Substitutions in a minibinder against CbpM

The starting design is a 64-residue minibinder of four helices. Its target is the chaperone modulator CbpM from Thermithiobacillus, or possibly one domain of that protein.

Target sequence: MTGKLIRILEAQLLAEEAGDLTLDDFCQRLQSPVTVVEALVAYGVIQPGGRLEERIFSAQELRRARVGLRLQRDLELNWAGVALALELIERLENLERQVALLSANAGR

Starting design: MSREERKEIAKEILREKVPPELREEFSRRIEEADLDLGNKSIIFALIAGDDEFLEIVLEAQRAQ

The predicted pose of the binder on its target:
């Protein structure tokens, strides 16, 4: 699923710095209400950092949330399915990056 | 595409993208999820990276 998944993941190229986002900023960037963001947290799609009173959402969490919303809409997955899909995709992406790095070194 | 052809494609993709211990873990997690068969098939096709299989599963789900 490289073509469709790549297009979905292109949102990962956020302004690198936005750095950490507050909940309000996160909701605005995601164009979603707080209730949606709370569902994403509850189902483990994203995991905010920081203290309980000042949750901080990273650019990586914004990327995951955007991909999750696309998966939910385009593939009609419920939130539990989205959370699982994202978790597995991320593990595969990390492995792919590690394999690509090793292959480039081996070709030297 | 026949069932045997899909098996061969899935084996190639899994060998390339998913190590053996993750294959069983992924299969188990998908099977144990509280999801209908259509959603489970979608996740499996997506993880396998098979665009044709994914479109087939999506078409079948929308027809239901």
């Amino acid at each position: 699923m490289t073509g469709k998944l790549i297009r979905i993941l292109e949102a990962q190229l956020l302004a690198e710095e936005a750095g950490d986002l507050t909940l309000d900023d996160f909701c605005q960037r995601l164009q979603s209400p707080v209730t949606v963001v709370e569902a994403l947290v509850a189902y483990g799609v994203i995991q905010p950092g920081g203290r309980l009173e000042e949750r901080i959402f990273s650019a990586q969490e914004l990327r995951r949330a955007r991909v999750g919303l696309r998966l939910q809409r385009d593939l009609e997955l419920n939130w539990a399915g989205v959370a699982l899909a994202l978790e597995l995709i991320e593990r595969l992406e990390n492995l792919e990056r590690q394999v690509a790095l090793l292959s480039a070194n081996a070709g030297r | 595409m026949s069932r045997e052809e899909r098996k061969e494609i899935a084996k190639e993709i899994l060998r390339e993208k998913v190590p053996p211990e993750l294959r069983e873990e992924f299969s188990r997690r998908i099977e144990e999820a509280d999801l209908d068969l259509g959603n489970k098939s979608i996740i499996f096709a997506l993880i396998a990276g098979d665009d044709e299989f994914l479109e087939i599963v999506l078409e079948a789900q929308r027809a239901q």

The binder sits against a largely hydrophobic surface. From its third helix, Ile42, Ile43, Leu46 and Ile47 cover a patch that includes target Leu75, Leu77 and Leu88, while Asn39 hydrogen bonds to the backbone of target Asn78. From the second helix, Phe26 and Ile30 meet target Leu88, and Glu25 and Arg29 form salt bridges with target Arg91 and Glu87.

All structures and outcomes here are computed, with no assay behind them. Each mutant is built on the baseline, the best design so far, and compared with it.

The predicted outcome of V18F, G49I and L58Y for engagement of the target is a loss. The binder's loop residues Val18 and Gly49 only graze the target, and Leu58, in the fourth helix, rests on target Leu75. All three replacements are bulkier, so crowding is possible, but the mutant has no reliable placement from which to judge. The starting design remains the baseline.

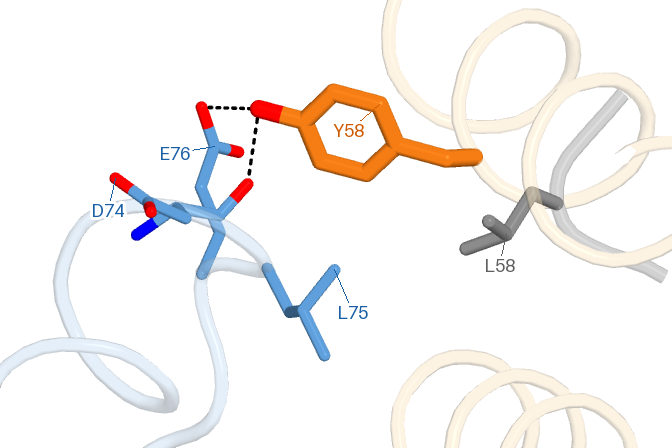
L58Y near target Asp74, Leu75 and Glu76, with the old side chain gray, the new one orange and target residues blue. In every panel, a dashed line is a polar contact in that particular model; the text follows the consensus of the predictions, so the two can differ.

The modelled interaction between the target and the D51L, L58I, Q61A mutant benefits greatly. All three positions lie in the fourth helix. Ile58 keeps the contact with target Leu75 and adds Glu76, while Leu51 and Ala61 give up the faint contacts of their polar predecessors. The binder's first helix also engages, with Arg6 hydrogen bonding to the backbone of target Asp74 and Ile9 lying against that residue, although a few hydrophobic contacts elsewhere lapse. This suggests a shift in seating that cannot be credited to any one substitution. The mutant becomes the baseline.

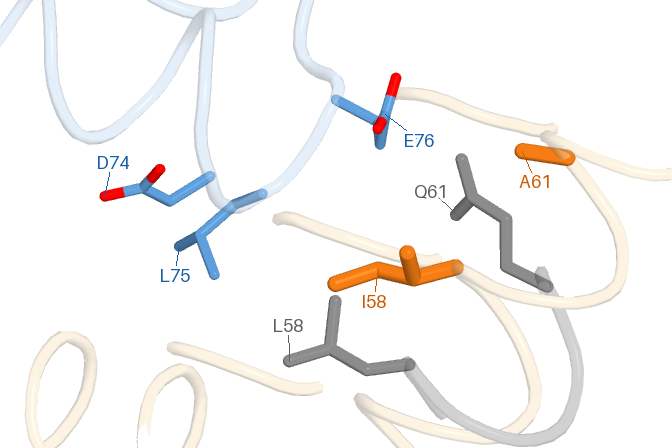
L58I and Q61A with target Asp74, Leu75 and Glu76.

Carrying I9Y, I43F and I47Q, the binder is expected to attach much less firmly. In the baseline, Ile9 touches target Arg70 and Asp74, Ile43 fits against target Leu77, Gly81, Leu84 and Ala85, and Ile47 meets target Leu88. The mutant's position is uncertain. A ring may be too large for the close approach to glycine and alanine, and a polar amide is a poor partner for leucine. The baseline stands.

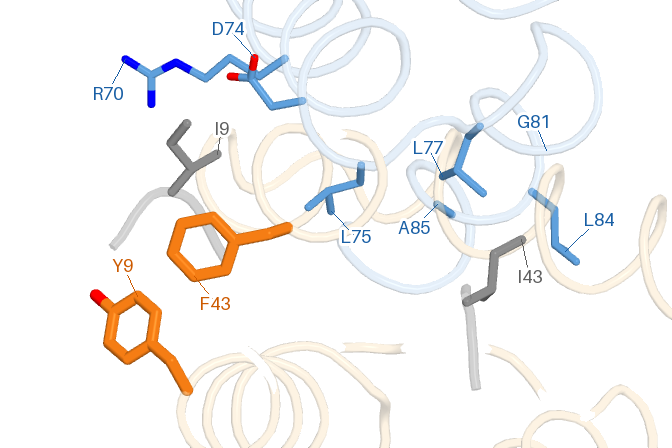
I43F and I9Y overlaid on the baseline pose, with target Arg70, Asp74, Leu77, Gly81 and Ala85.

For F26K, R29L and N39Q, the computed outcome is a large loss. Binder Phe26 had covered target Leu88 and Arg91, Arg29 had paired with target Glu87, and Asn39 had bonded to the target's loop. No dependable complex emerges. Lysine would bring a positive charge toward Arg91 and leucine cannot form a salt bridge, either of which could matter. The substitutions are dropped.

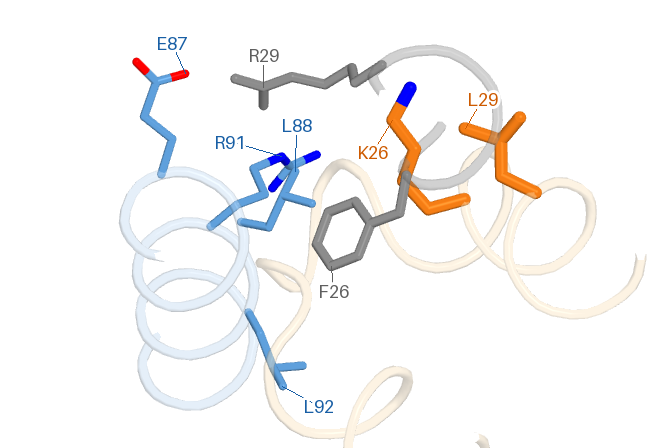
R29L and F26K superposed on the baseline pose, beside target Glu87, Leu88, Arg91 and Leu92.

The predicted interaction with the I9V, E16M, A33S mutant suffers. In the first helix, Met16 removes a like-charge approach to target Glu96 and reaches target Ile89, Leu92 and Glu93, which looks favorable. However, the shorter Val9 leaves target Asp74 and only brushes Arg70, and binder Arg6 and Glu12 lose their bonds to those residues. Ser33, like the alanine, hardly reaches target Leu84. The losses along the first helix seem to outweigh the new packing, and the baseline is kept.

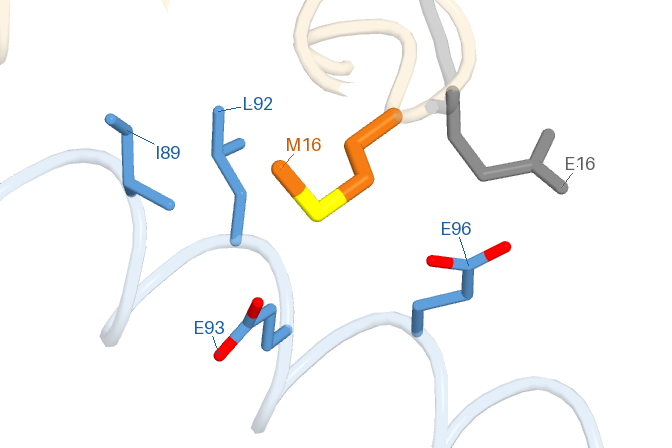
E16M among target Ile89, Leu92, Glu93 and Glu96.

With N39Q alone, the binder is predicted to attach far less firmly. The longer amide keeps the contact with target Leu77 and the backbone bond to Asn78, and adds a bond to the backbone of Glu76. Meanwhile, binder Arg6 and Ile9 lose their hold around target Asp74. The local contacts do not explain so large a drop, and an extra hydrogen bond evidently does not guarantee a better complex. Asn39 stays in the baseline.

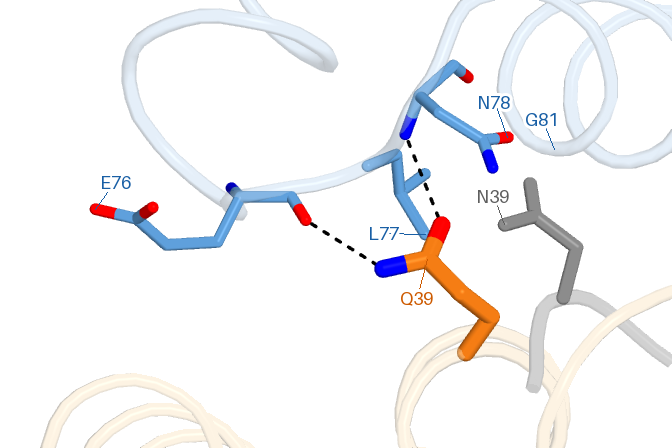
N39Q beside target Glu76, Leu77, Asn78 and Gly81.

The modelled outcome of L14D, F26M and I43F is a large loss of engagement, with no settled binding position. Aspartate puts a charge where binder Leu14 touched target Leu92, methionine removes the flat ring over target Leu88, and phenylalanine again enlarges position 43 opposite target Gly81. Each could disturb hydrophobic packing, and none is carried forward.

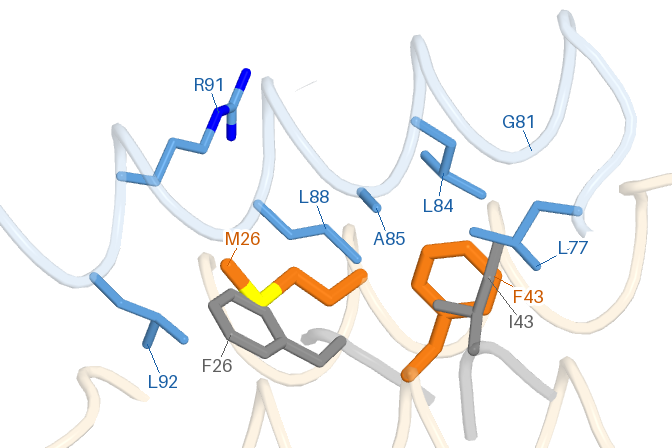
I43F and F26M with target Leu77, Gly81, Ala85, Leu88 and Arg91.

The computed interaction between the target and the E12K, E25Q, D36N mutant suffers badly. Binder Glu12 and Glu25 had formed salt bridges with target Arg70 and Arg91, and Asp36, in a loop, had hydrogen bonded to target Asn78. The mutant cannot be placed with confidence. Removing these acids and adding a lysine plausibly spoils the charge match with the target's arginines. The baseline is unchanged.

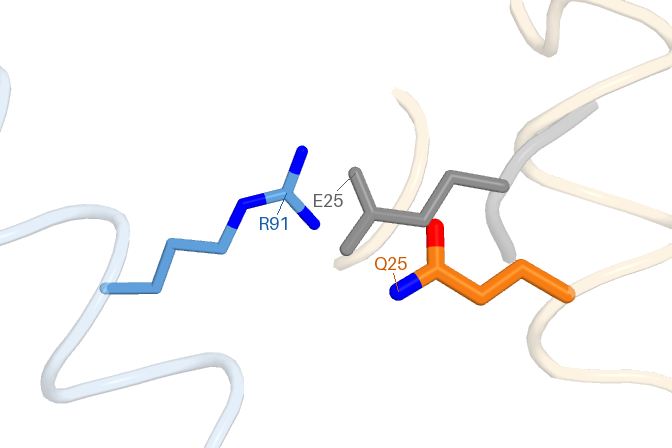
E25Q opposite target Arg91.

Carrying E12R, R29V and I30L, the binder is expected to hold much less firmly. Arg12 would face target Arg70 with a like charge, Val29 cannot pair with target Glu87, and Leu30 reshapes the contact with target Leu88. The charge changes are the likelier cause, although no trustworthy structure is available to confirm this. The mutant is set aside.

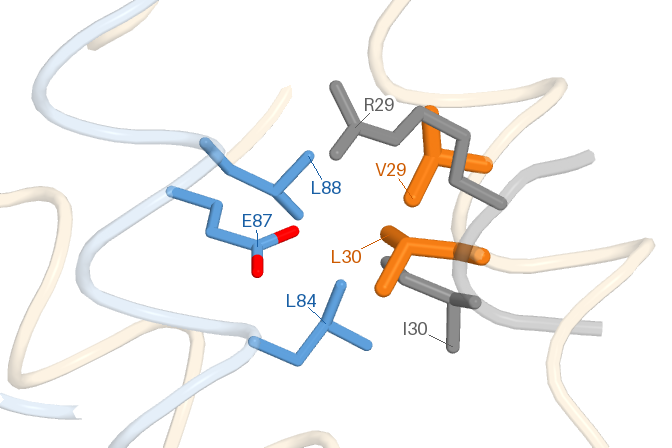
R29V and I30L laid onto the baseline pose, near target Leu84, Glu87 and Leu88.

The predicted outcome of I13M, F26M and L46F is a large loss. In the baseline, Ile13 nestles against target Val67, Leu71 and Ile89, Phe26 covers target Leu88, and Leu46 meets target Leu75. Every replacement is hydrophobic, yet the docking becomes uncertain, which suggests that shape matters as well as nonpolar character. The baseline holds.

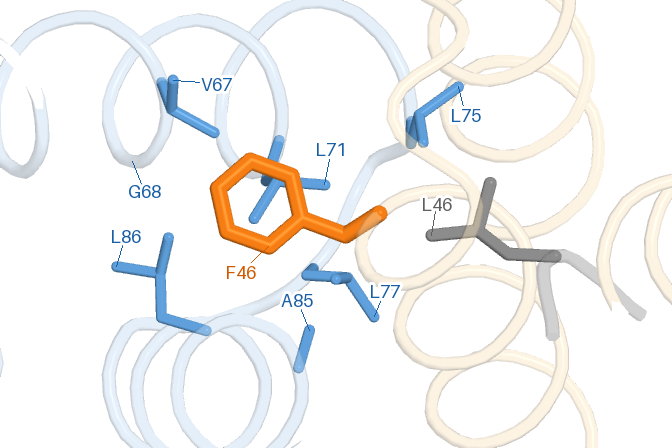
L46F overlaid on the baseline pose, with target Val67, Leu71, Leu75 and Leu77.

The modelled interaction with the I47M mutant benefits. Binder Ile47, in the third helix, touched target Leu88, and methionine retains that contact while extending to Ile89. Its longer, flexible, unbranched chain probably follows this hydrophobic surface better. As the only change, the substitution earns the credit, and it enters the baseline.

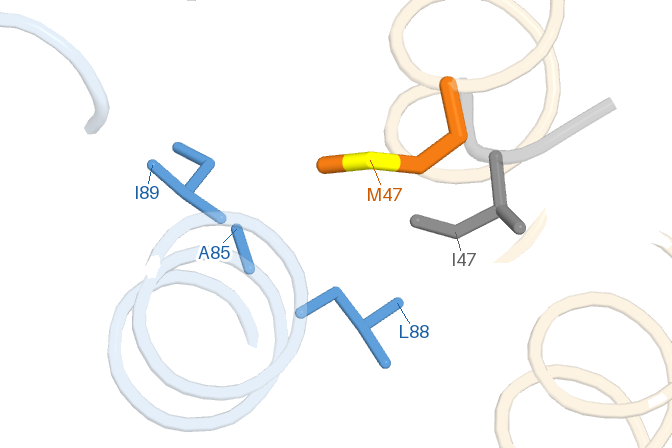
I47M against target Ala85, Leu88 and Ile89.

With M1E, I9N and E25W, the binder is predicted to attach far less firmly. Binder Met1 and Ile9 both lay against target Asp74, where glutamate would bring repulsion and asparagine less nonpolar surface. Tryptophan forfeits the salt bridge from position 25 to target Arg91. These explanations are tentative because the mutant finds no clear seat, and the baseline stays.

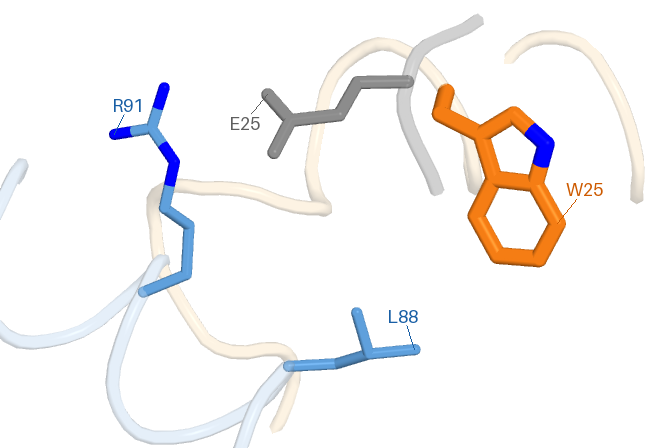
E25W superposed on the baseline pose, next to target Leu88 and Arg91.

The computed outcome of K7Y, N39Q and L51D is an improvement. Position 7 has no lasting target contact before or after. Gln39 again bonds to the backbone of target Glu76 and Asn78, and the restored Asp51 bonds to the backbone of target Leu5, where leucine contributed no stable contact. Binder Leu46 gains target Leu5 and Phe26 gains target Leu92, while first-helix contacts with target Arg70, Asp74 and Leu75 lapse. Since N39Q alone was strongly unfavorable in an earlier baseline, its effect appears to depend on its neighbors, perhaps on Met47 or the anchoring by Asp51. All three substitutions join the baseline.

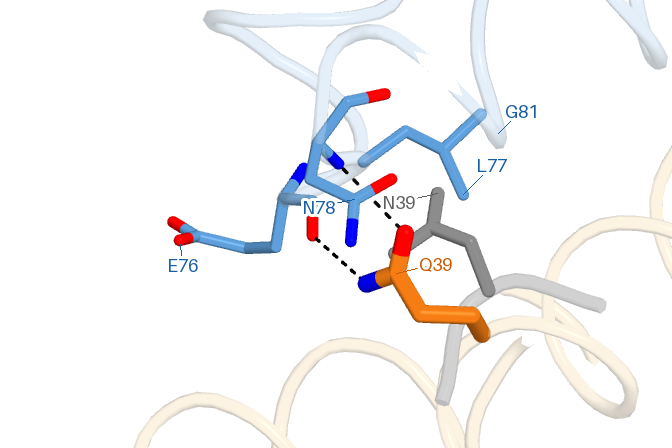
N39Q with target Glu76, Leu77 and Asn78, the previous binder laid onto the new pose.

The predicted interaction with the Q39N, I58L, A61Q mutant suffers. These reversions to the starting residues remove the bond from position 39 to target Glu76. Leu58 still touches target Leu75, and position 61 remains out of steady contact. Elsewhere, binder Leu46 and Met47 lose target Ile6 and Asp51 loses its backbone bond, as binder Gly49 and Leu54 pick up target Thr2 and Lys4. That exchange near the target's N terminus may be the poorer arrangement. The baseline is retained.

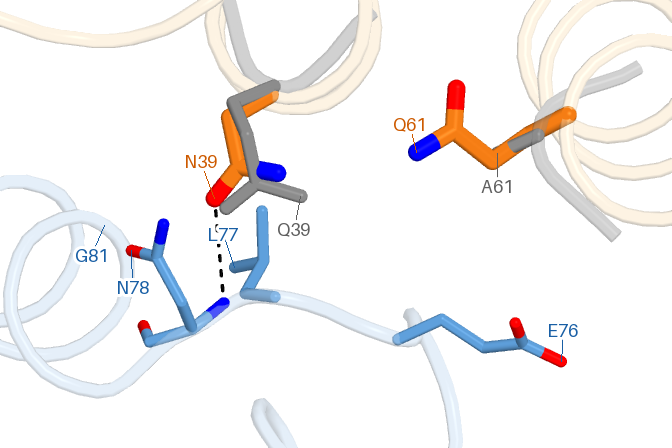
Q39N and A61Q, shown with target Glu76, Leu77, Asn78 and Gly81.

Carrying I58G, the binder is expected to attach with about equal firmness. Glycine gives up the contact with target Leu75, but binder Leu54 takes it up, possibly compensating. The salt bridge from binder Arg62 to target Glu76 also disappears. Neither original contact seems essential here, but with no gain the baseline keeps Ile58.

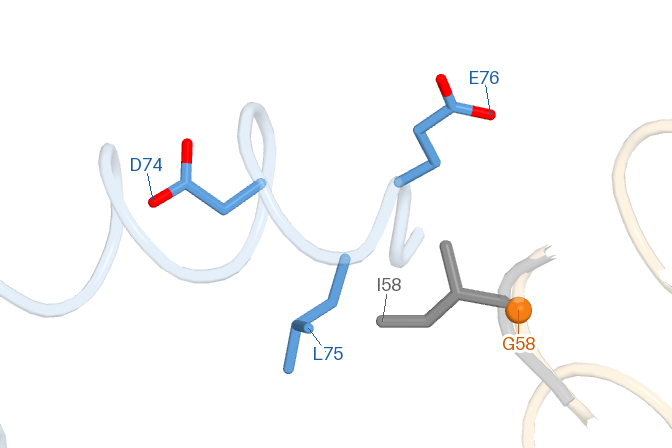
I58G near target Asp74, Leu75 and Glu76.

The modelled outcome of D51H, E55Q and R62Q, all in the fourth helix, is a large loss. His51 loses the backbone bond to target Leu5 and, like Gln55, merely skims target Lys4. Gln62 loses the arginine's bonds to target Asp74 and Glu76. Binder Leu46 and Met47 also come away from target Ile6. Because the Glu76 salt bridge was dispensable in I58G, the loosening at the target's N terminus or the lost Asp74 bond is more suspect. The mutant is not kept.

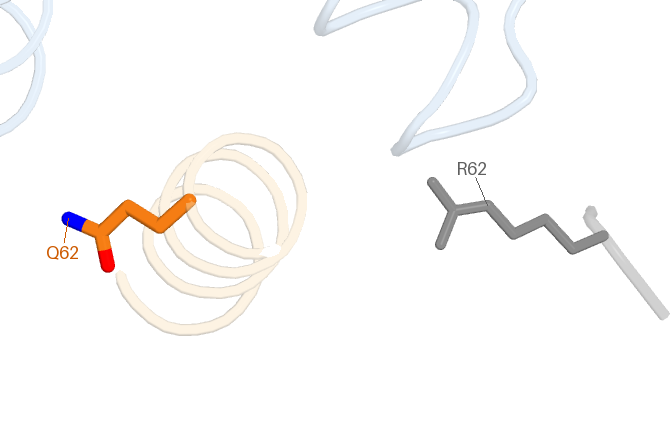
R62Q, with the previous binder laid onto the new pose and no target residue close enough to draw.

The computed interaction with the L35Q, Q39D, I42Y mutant suffers severely, and its placement is unreliable. Binder Leu35 had covered target Ala80 and Gly81, and Ile42 had sat against target Leu75 and Leu77, sites that may not welcome an amide or a bulky ring. Aspartate at 39 cannot donate hydrogen bonds to backbone carbonyls as glutamine can. The baseline stands.

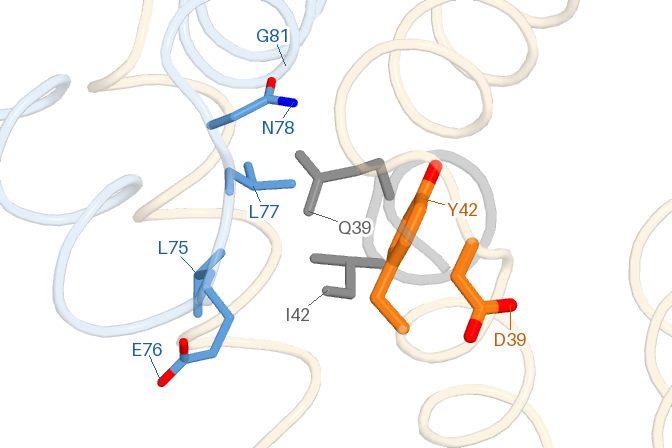
Q39D and I42Y overlaid on the baseline pose, along target Leu75, Glu76, Leu77 and Asn78.

With R29Y, L35F and L54F, the binder is predicted to attach much less firmly. Tyrosine removes the salt bridge to target Glu87. Phenylalanines add bulk at position 35, close against target Ala80 and Gly81, and at 54, which only lightly touched target Leu5 and Leu75. Lost charge pairing and crowding are both plausible, but the structure is too uncertain to separate them. None is adopted.

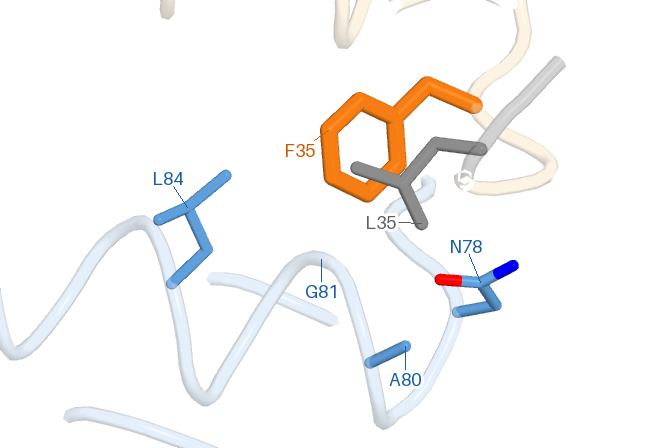
L35F beside target Asn78, Ala80, Gly81 and Leu84.

The predicted outcome of R29K, L46E and I58H is a large loss. Lys29 preserves the salt bridge to target Glu87 but leaves Leu88, and His58 still meets target Leu75. Binder Leu46 had touched target Leu5, Ile6, Leu9 and Leu75, of which Glu46 keeps only Leu5. Neighboring Met47 loses target Ile6 and Leu92, and Asp51 loses its backbone bond. A charge inside this hydrophobic cluster is the likeliest cause, though it is not tested alone. The baseline is unchanged.

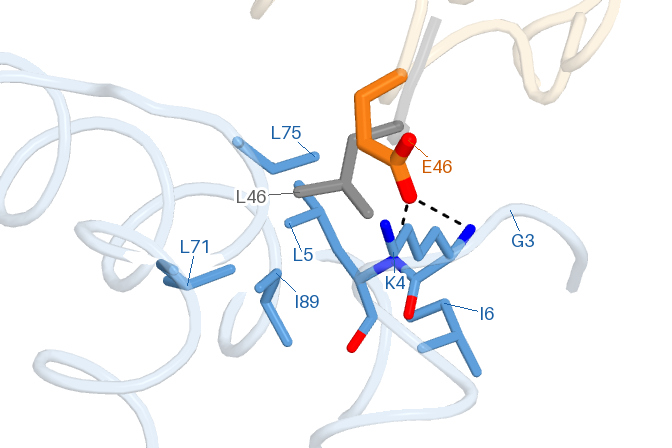
L46E among target Leu5, Ile6, Leu71, Leu75 and Ile89.

The best design overall is the baseline established by K7Y, N39Q and L51D. It differs from the start by K7Y, N39Q, I47M, L58I and Q61A, has a confidently modelled interface, and is predicted to engage the target far better.

Final design: MSREERYEIAKEILREKVPPELREEFSRRIEEADLDLGQKSIIFALMAGDDEFLEIVIEAARAQ

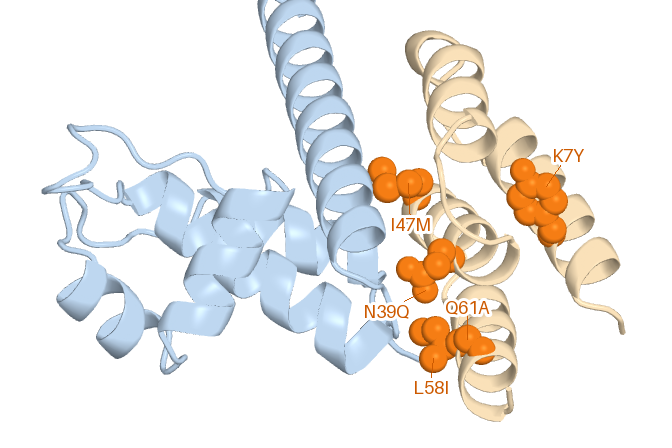
The final complex, with the target pale blue, the binder pale orange and side chains that differ from the start as orange spheres.

For this target, the predictions favor a closely fitted hydrophobic center. Binder Ile42, Ile43, Leu46 and Met47 supply aliphatic side chains to the surface running from target Leu5 and Ile6 across Leu75 and Leu77 to Leu88 and Leu92, with methionine at 47 the one improvement isolated by a single substitution. Phe26 and Ile30 cover target Leu88, and Leu35 lies over target Ala80 and Gly81.

Around that center, the models favor an acid at binder position 25 for target Arg91, arginine at 29 for target Glu87, and Asp51 bonded to the backbone of target Leu5. An amide at 39 suits the target's loop, with glutamine favored only in the later combination. Binder Arg62 adds bonds to target Asp74 and Glu76, while position 58 tolerates even glycine. The changes to avoid, judging mostly from combined substitutions, are polar or charged residues in the hydrophobic center, aromatic rings at 35, 42, 43 or 46, and removal of the charges paired with target Glu87 and Arg91.